Student: The target is the regulatory subunit of the bacterial RuvABC resolvasome, which processes Holliday junctions. Its site is a largely hydrophobic surface of helices, strands and loops, and the binder is a nanobody.

Target sequence: MIGRLQGILLEKQPPEILLNVQGVGYELLLPMTSFYDLPEIGQETTLFTHLVVREDAHLLFGFAQKTDRTLFRELIKTNGVWA

Starting nanobody: QVQLQESGGGLVQAGGSLRLSCTTSGRTSSIYSVSWFRQAPGEEREFVGAIYRLNGSAYYADSVKGRFTISRDNAKNTFYLQMNSLKTEDTAVYYCAASALSSDPSKGLETYWGQGTQVTVSS

Co-folded model of the target and the binder:
């Protein structure tokens, strides 16, 4: 379970970012509420994460705050195929 | 599969107030958050603020803090942008956008946009 990543912001292409964590580039999906809090490219940031693992996809979601992630997890529970 | 429609734009004098509405339809239970953006001619789209659908928490860009308020009416599936103390630099087309869970989880979150509404602040 990946719960938190701290690294250097390399790329921003909404809704995706690329975060360099000590040489490992993580692709994260951010909601608009977290995306527009990001620093400039080249600066360090910390994101709280939620990993979705499926047979055909590995998706890593990023959130500026833990409370943003809690709301996302609550939303998932009420939306059928996400649960 | 979320549709958004902005309304409430118009001409207003500096110092005045205006309320915009963003009416959502379709799979509205999948909405994580609704955001407001604005774009003036020749400029990039600027984030204004956002609200979470589930708990109503809102936050704002520094340029509008203290002047603008975002709220929601869950019964009407409608989100509001109350704009007070308007300045000529607030003149723009205002858009609402929703971040929502895709019906296909392998696609993650999807963003849906309204068509925009013009706000013009005269001096």
């Amino acid at each position: 379970m990946i719960g938190r990543l701290q690294g250097i912001l390399l790329e921003k292409q909404p809704p995706e970012i690329l975060l360099n964590v000590q040489g490992v580039g993580y692709e994260l999906l951010l909601p608009m509420t977290s995306f527009y809090d990001l620093p400039e490219i080249g600066q360090e940031t910390t994101l709280f994460t939620h990993l979705v693992v499926r047979e055909d996809a590995h998706l890593l979601f990023g959130f500026a705050q833990k409370t943003d992630r809690t709301l996302f997890r609550e939303l998932i529970k009420t939306n059928g195929v996400w649960a | 599969q979320v549709q958004l429609q902005e309304s409430g734009g118009g001409l207003v004098q500096a110092g005045g107030s205006l309320r915009l509405s963003c009416t959502t339809s379709g799979r509205t239970s999948s909405i994580y958050s609704v955001s407001w953006f604005r774009q003036a001619p020749g400029e990039e789209r600027e984030f204004v603020g956002a609200i979470y659908r589930l708990n109503g928490s809102a936050y704002y860009a520094d340029s509008v803090k203290g002047r603008f308020t975002i709220s929601r009416d869950n019964a009407k599936n409608t989100f509001y942008l109350q704009m007070n103390s308007l300045k000529t630099e607030d003149t723009a087309v205002y858009y609402c956008a929703a971040s929502a869970l895709s019906s296909d989880p392998s696609k993650g979150l999807e963003t849906y946009w309204g068509q925009g509404t013009q706000v013009t602040v005269s001096s």

Tutor: All structures and outcomes here are computed predictions, with nothing measured. Numbering runs sequentially along each chain, without an antibody scheme. Residues belong to the binder unless we call them the target's.

Student: In CDR3, Ser103 grazes target Val81, and Thr111 rests on target Met32. Do Ser103→Ala and Thr111→Ile give better affinity than the starting design has?

Tutor: Yes, better predicted affinity, so this becomes the running best. Ala103 stays peripheral, while Ile111 spans target Pro15 and Met32. Ser99 also meets target Pro31 and hydrogen-bonds to the target's Met32 backbone. Isoleucine plausibly suits this nonpolar patch, though neither mutation is tested alone.

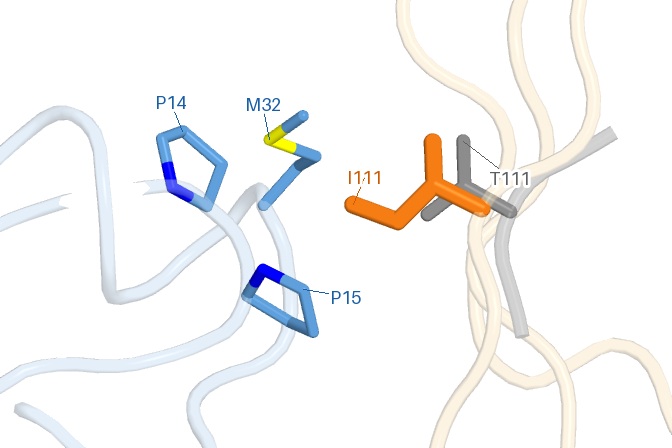
Thr111→Ile near target Pro14, Pro15 and Met32, with the old side chain gray, the new one orange and target residues blue. These views use one predicted model apiece and draw its polar contacts as dashes; the text follows the consensus of the predictions, so the two can differ.

Student: Tyr32 in CDR1 contacts target Pro31, Leu71, Phe72 and Leu75 and hydrogen-bonds to the target's Asp68 backbone. Pro105 in CDR3 touches target Arg54, Val81 and Trp82. How would binding shift with Tyr32→Leu and Pro105→Tyr?

Tutor: It would probably not shift, and the running best stays. Leu32 keeps the hydrophobic contacts without the hydrogen bond, while Tyr105 adds bonds to target Arg54 and the Val81 backbone. The effects may cancel, or both may be small.

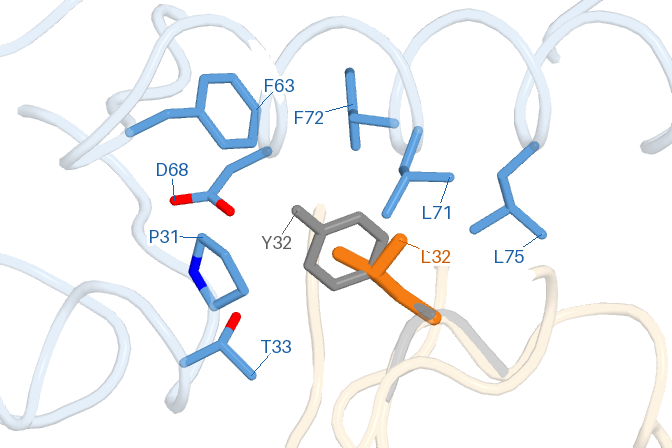
Tyr32→Leu among target Pro31, Leu71, Phe72 and Leu75.

Student: Ala50 in CDR2 brushes target Thr33, and Leu109 in CDR3 lies against target Leu30, Pro31, Phe61 and Phe72. Estimate whether Ala50→Leu with Leu109→Phe improves, impairs or maintains binding.

Tutor: It likely impairs binding. Leu50 reaches target Thr33 and Phe109 keeps the same partners, but Ser99 loses its contacts and Ile111 leaves target Pro15. Extra bulk may displace the neighboring loop residues.

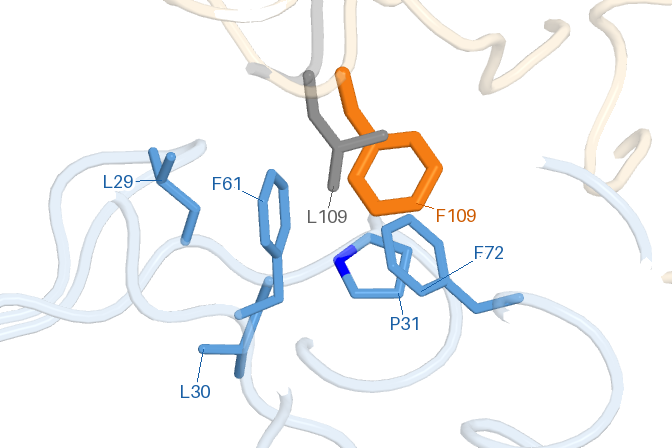
Leu109→Phe beside target Leu30, Pro31, Phe61 and Phe72.

Student: Tyr32 sits in its hydrophobic cluster, and Ser99 holds target Pro31 and Met32. Do Tyr32→Ile and Ser99→Trp cost us anything?

Tutor: Yes, much of the predicted binding is lost. Ile32 retains only target Phe72 and Leu75. Trp99 spreads across the target's Pro14, Pro15, Leu30 to Met32 and Phe35, but gives up the backbone hydrogen bond. Broader contact apparently cannot replace a good fit.

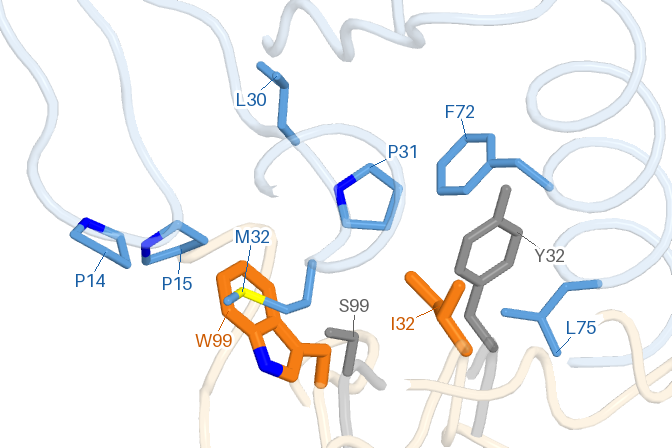
Tyr32→Ile and Ser99→Trp with target Pro15, Pro31, Met32, Phe72 and Leu75.

Student: Pro105 lies against target Trp82, and Leu109 against target Phe61 and Phe72. Is the Pro105→Trp, Leu109→Lys variant a gain, a loss or neutral?

Tutor: A large predicted loss. The nanobody cannot be placed reliably, so there are no new contacts to interpret. Burying lysine's charge among nonpolar residues is a plausible cause, as is tryptophan's bulk.

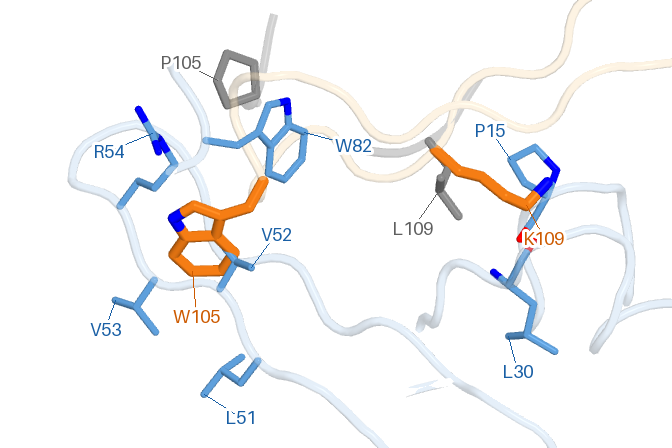
Pro105→Trp and Leu109→Lys laid onto the earlier design's pose, near target Pro15, Leu30, Arg54 and Trp82.

Student: Ile31 in CDR1 only skims target Leu75, which Tyr32 presses against. If Ile31→Leu and Tyr32→Asp were the only differences from the running best, would binding remain the same?

Tutor: No, it is predicted to fall sharply, with no dependable pose. The change at 31 is conservative, so I suspect the carboxylate at 32, which would have to shed water to enter a hydrophobic cluster.

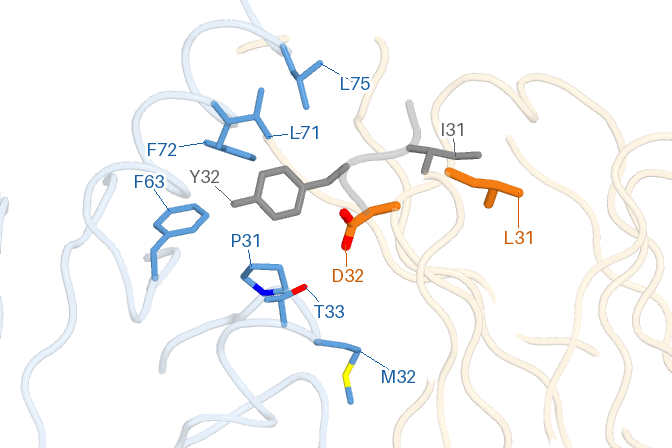
Ile31→Leu and Tyr32→Asp near target Pro31, Leu71, Phe72 and Leu75.

Student: Ser35 in CDR1 grazes target Met32, and Leu109 reaches target Leu30, Pro31, Phe61 and Phe72. Do Ser35→Gly and Leu109→Val give better affinity than the running best has?

Tutor: No, far poorer predicted affinity. Val109 misses target Leu30 and Pro31, Ser99 loses its contacts, and Ile111 leaves target Met32. Valine may be too short, and glycine may loosen the binder's own structure.

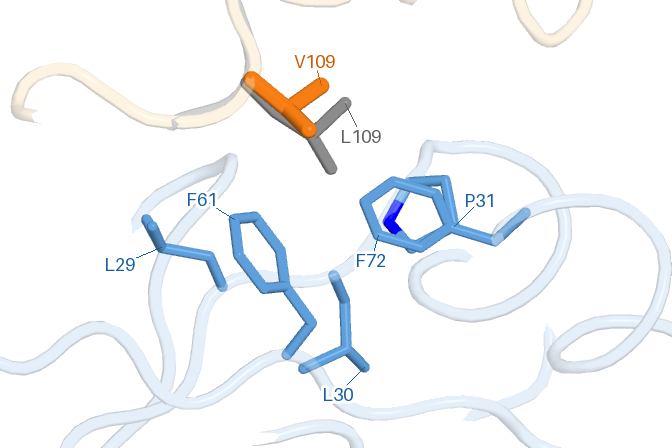
Leu109→Val beside target Leu30, Pro31, Phe61 and Phe72.

Student: Arg53 in CDR2 brushes target Leu75, while Gly108 in CDR3 lightly meets target Leu29, Leu59, Phe61 and Trp82. How would binding shift with Arg53→Phe and Gly108→Thr?

Tutor: It would likely weaken greatly. No trustworthy pose emerges, so contacts cannot explain it. Glycine may be needed for a tight space or backbone turn, but Phe53 could also contribute.

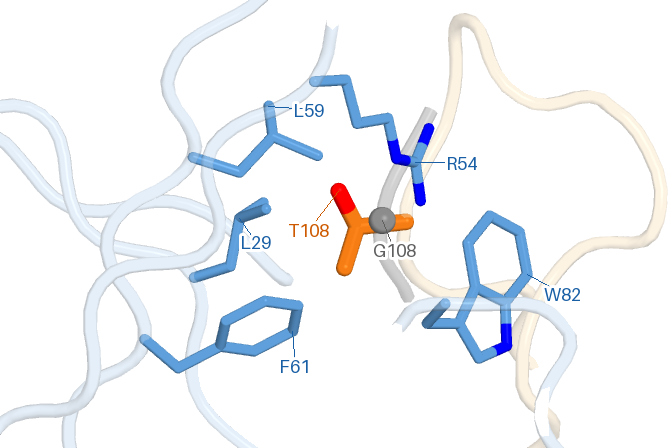
Gly108→Thr among target Leu29, Leu59, Phe61 and Trp82.

Student: Tyr32 bonds to the target's Asp68 backbone, and Asn55 in CDR2 touches target Leu71. Estimate whether Tyr32→Phe with Asn55→Asp improves, impairs or maintains binding.

Tutor: It likely impairs binding. Phe32 loses the hydrogen bond but adds target Phe63, and Asp55 still touches target Leu71. A charge beside that leucine may be unfavorable, though the contacts do not settle it.

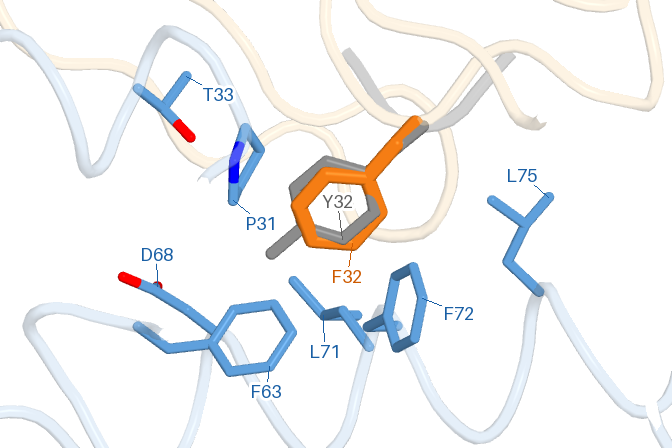
Tyr32→Phe near target Phe63, Asp68 and Leu71.

Student: Tyr32 and Leu109 both lean on target Pro31 and Phe72. Do Tyr32→Phe and Leu109→Ser cost us anything?

Tutor: Yes, predicted binding drops. Phe32 again reaches target Phe63, but Ser109 only skims target Pro15, Leu29 and Phe61. A small polar side chain probably leaves that hydrophobic space underfilled.

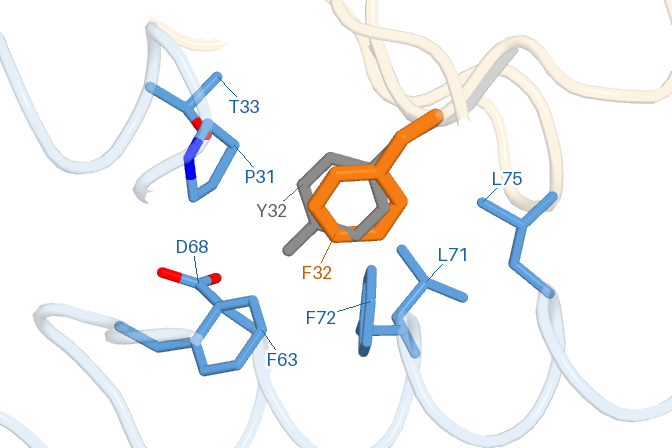
Tyr32→Phe with target Pro31, Phe63 and Phe72.

Student: Tyr52 in CDR2 contacts target Thr33 and Leu71 and, like Tyr32, hydrogen-bonds to target Asp68. Label the Tyr32→Phe, Tyr52→Leu variant as gain, loss or neutral.

Tutor: A predicted gain, and both mutations join the running best. Phe32 lies against target Phe63 and Asp68 as well as its earlier hydrophobic partners. Leu52 keeps target Thr33 and Leu71, and Tyr59 now bonds to target Asp68. Trimming both tyrosines may let the surfaces settle together. Phe32 is evidently acceptable here, which casts suspicion on the mutations it came with earlier.

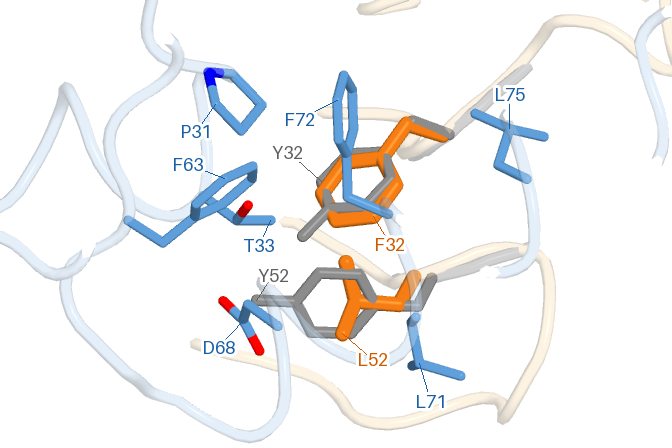
Tyr32→Phe and Tyr52→Leu near target Thr33, Phe63, Asp68 and Leu71.

Student: In CDR1, Ser29 makes a backbone hydrogen bond to target Asn79, and Ser30 grazes target Leu75 and Asn79. If Ser29→Leu and Ser30→Tyr were the only differences, would binding remain the same?

Tutor: No, it is expected to decrease. Tyr30 rests on target Asn79, but the hydrogen bond disappears, as does Leu101's contact with that asparagine. The larger residues may shift the loop.

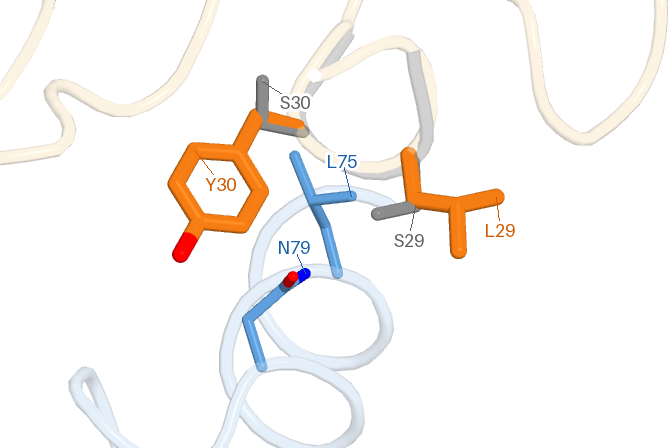
Ser29→Leu and Ser30→Tyr beside target Leu75 and Asn79.

Student: Tyr59 in CDR2 touches target Thr33 and Tyr36 and bonds to target Asp68, while Gly108 sits near target Phe61. Do Tyr59→Phe and Gly108→Ala give better affinity?

Tutor: No, far poorer predicted affinity. Phe59 loses the bond and lies on target Tyr36 and Asp37. Ala108 presses on target Phe61, and Ser99 loses its contacts. The missing hydroxyl, the added methyl or both could be responsible.

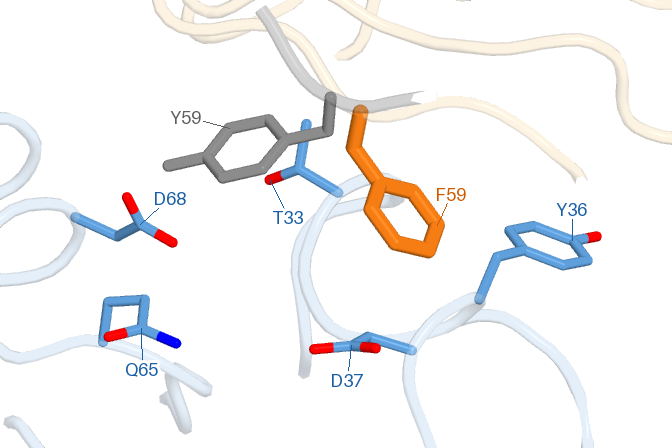
Tyr59→Phe near target Thr33, Tyr36, Asp37 and Asp68.

Student: Ser33 in CDR1 hardly reaches target Pro31, Met32 and Thr33, and Pro105 contacts target Arg54, Val81 and Trp82. How would binding shift with Ser33→Asp and Pro105→Ile?

Tutor: It would probably strengthen, and this becomes the running best. Asp33 hydrogen-bonds to the target's Met32 and Thr33 backbone and its Thr33 side chain, while Ile105 keeps proline's partners. Aspartate suits the exposed amides at the start of a helix, a plausible explanation, though its share is not isolated.

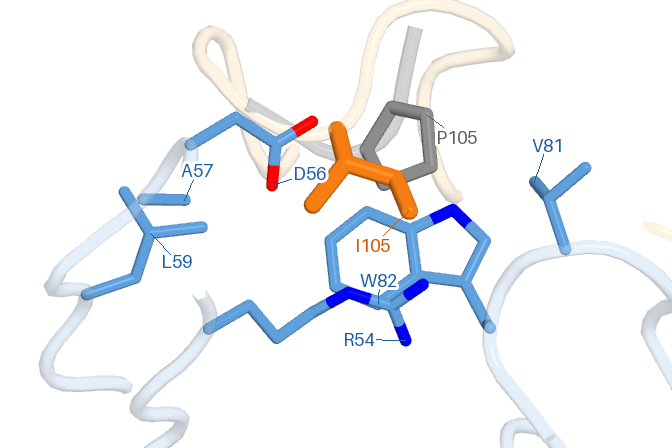
Pro105→Ile beside target Arg54, Val81 and Trp82.

Student: Ser99 holds target Pro31 and Met32, and Leu101 in CDR3 nestles among target Phe72, Leu75, Ile76, Asn79 and Trp82. Estimate whether Ser99→Asp with Leu101→Gly improves, impairs or maintains binding.

Tutor: It likely impairs binding. Asp99 preserves serine's contacts, but Gly101 merely brushes target Val81 and Trp82, and Ser102 and Ile105 lose hold of that tryptophan. New CDR1 contacts apparently cannot make up for the missing leucine.

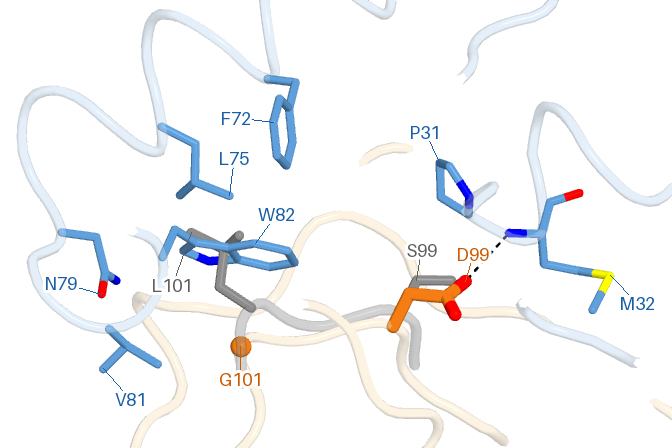
Ser99→Asp and Leu101→Gly with target Pro31, Met32, Phe72, Leu75 and Trp82.

Student: Ser57 in CDR2 has no lasting target contact, and Ile105 touches target Arg54, Val81 and Trp82. Do Ser57→Gly and Ile105→Tyr cost us anything?

Tutor: No cost; predicted binding holds, and the running best stays. Tyr105 adds target Ala57 and hydrogen bonds to target Arg54 and the Val81 backbone. Those bonds may do little more than replace bonds to water.

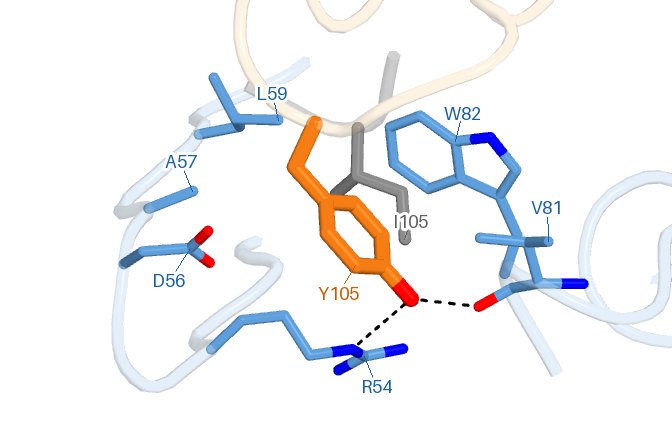
Ile105→Tyr near target Arg54, Ala57, Val81 and Trp82.

Student: Tyr59 bonds to target Asp68, and Gly108 skims target Leu59 and Phe61. Is the Tyr59→Lys, Gly108→Ile variant a gain, a loss or neutral?

Tutor: A large predicted loss. Lys59 trades tyrosine's contacts for a salt bridge with target Asp37 and a bond to the target's Thr33 backbone. Ile108 presses on target Leu59 and Phe61, while Leu101 and Ser102 lose target Trp82. Crowding at 108 would fit all three replacements there, though each comes with another mutation.

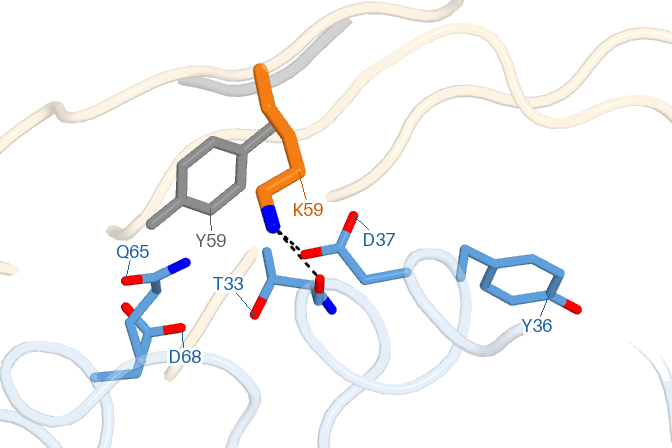
Tyr59→Lys near target Thr33, Tyr36, Asp37 and Asp68.

Student: Which design is best overall?

Tutor: The one carrying Tyr32→Phe, Ser33→Asp, Tyr52→Leu, Ser103→Ala, Pro105→Ile and Thr111→Ile, which is predicted to bind far better than the start.

Its sequence is: QVQLQESGGGLVQAGGSLRLSCTTSGRTSSIFDVSWFRQAPGEEREFVGAILRLNGSAYYADSVKGRFTISRDNAKNTFYLQMNSLKTEDTAVYYCAASALSADISKGLEIYWGQGTQVTVSS

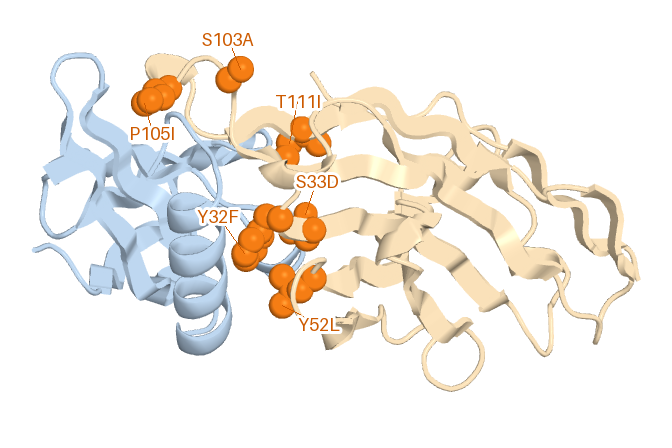
The final complex, with the target pale blue, the binder pale orange and side chains that differ from the start as orange spheres.

Student: What does this target want from a binder?

Tutor: The predictions favor a well-fitted hydrophobic center: Phe32 and Leu101 against the target's Phe72 and Leu75, Leu52 on its Leu71, Leu109 on its Leu30 and Pro31, and Ile111 on its Pro15 and Met32. Around that, they favor hydrogen bonds from Asp33 and Ser99 to the target's Met32 backbone, from Tyr59 to its Asp68, and from the CDR1 and CDR3 backbones to its Asn79 and Trp82, respectively. Position 105 appears to accept proline, isoleucine or tyrosine.

Since the mutations come in pairs, the warnings are inferences. The predictions disfavor charge at 32 or 109, resizing Leu109, stripping Leu101, replacing Tyr59, bulk at 29, 30 or 99, and adding a side chain at 108. They tend to reward new contacts only when the main anchors stay in place.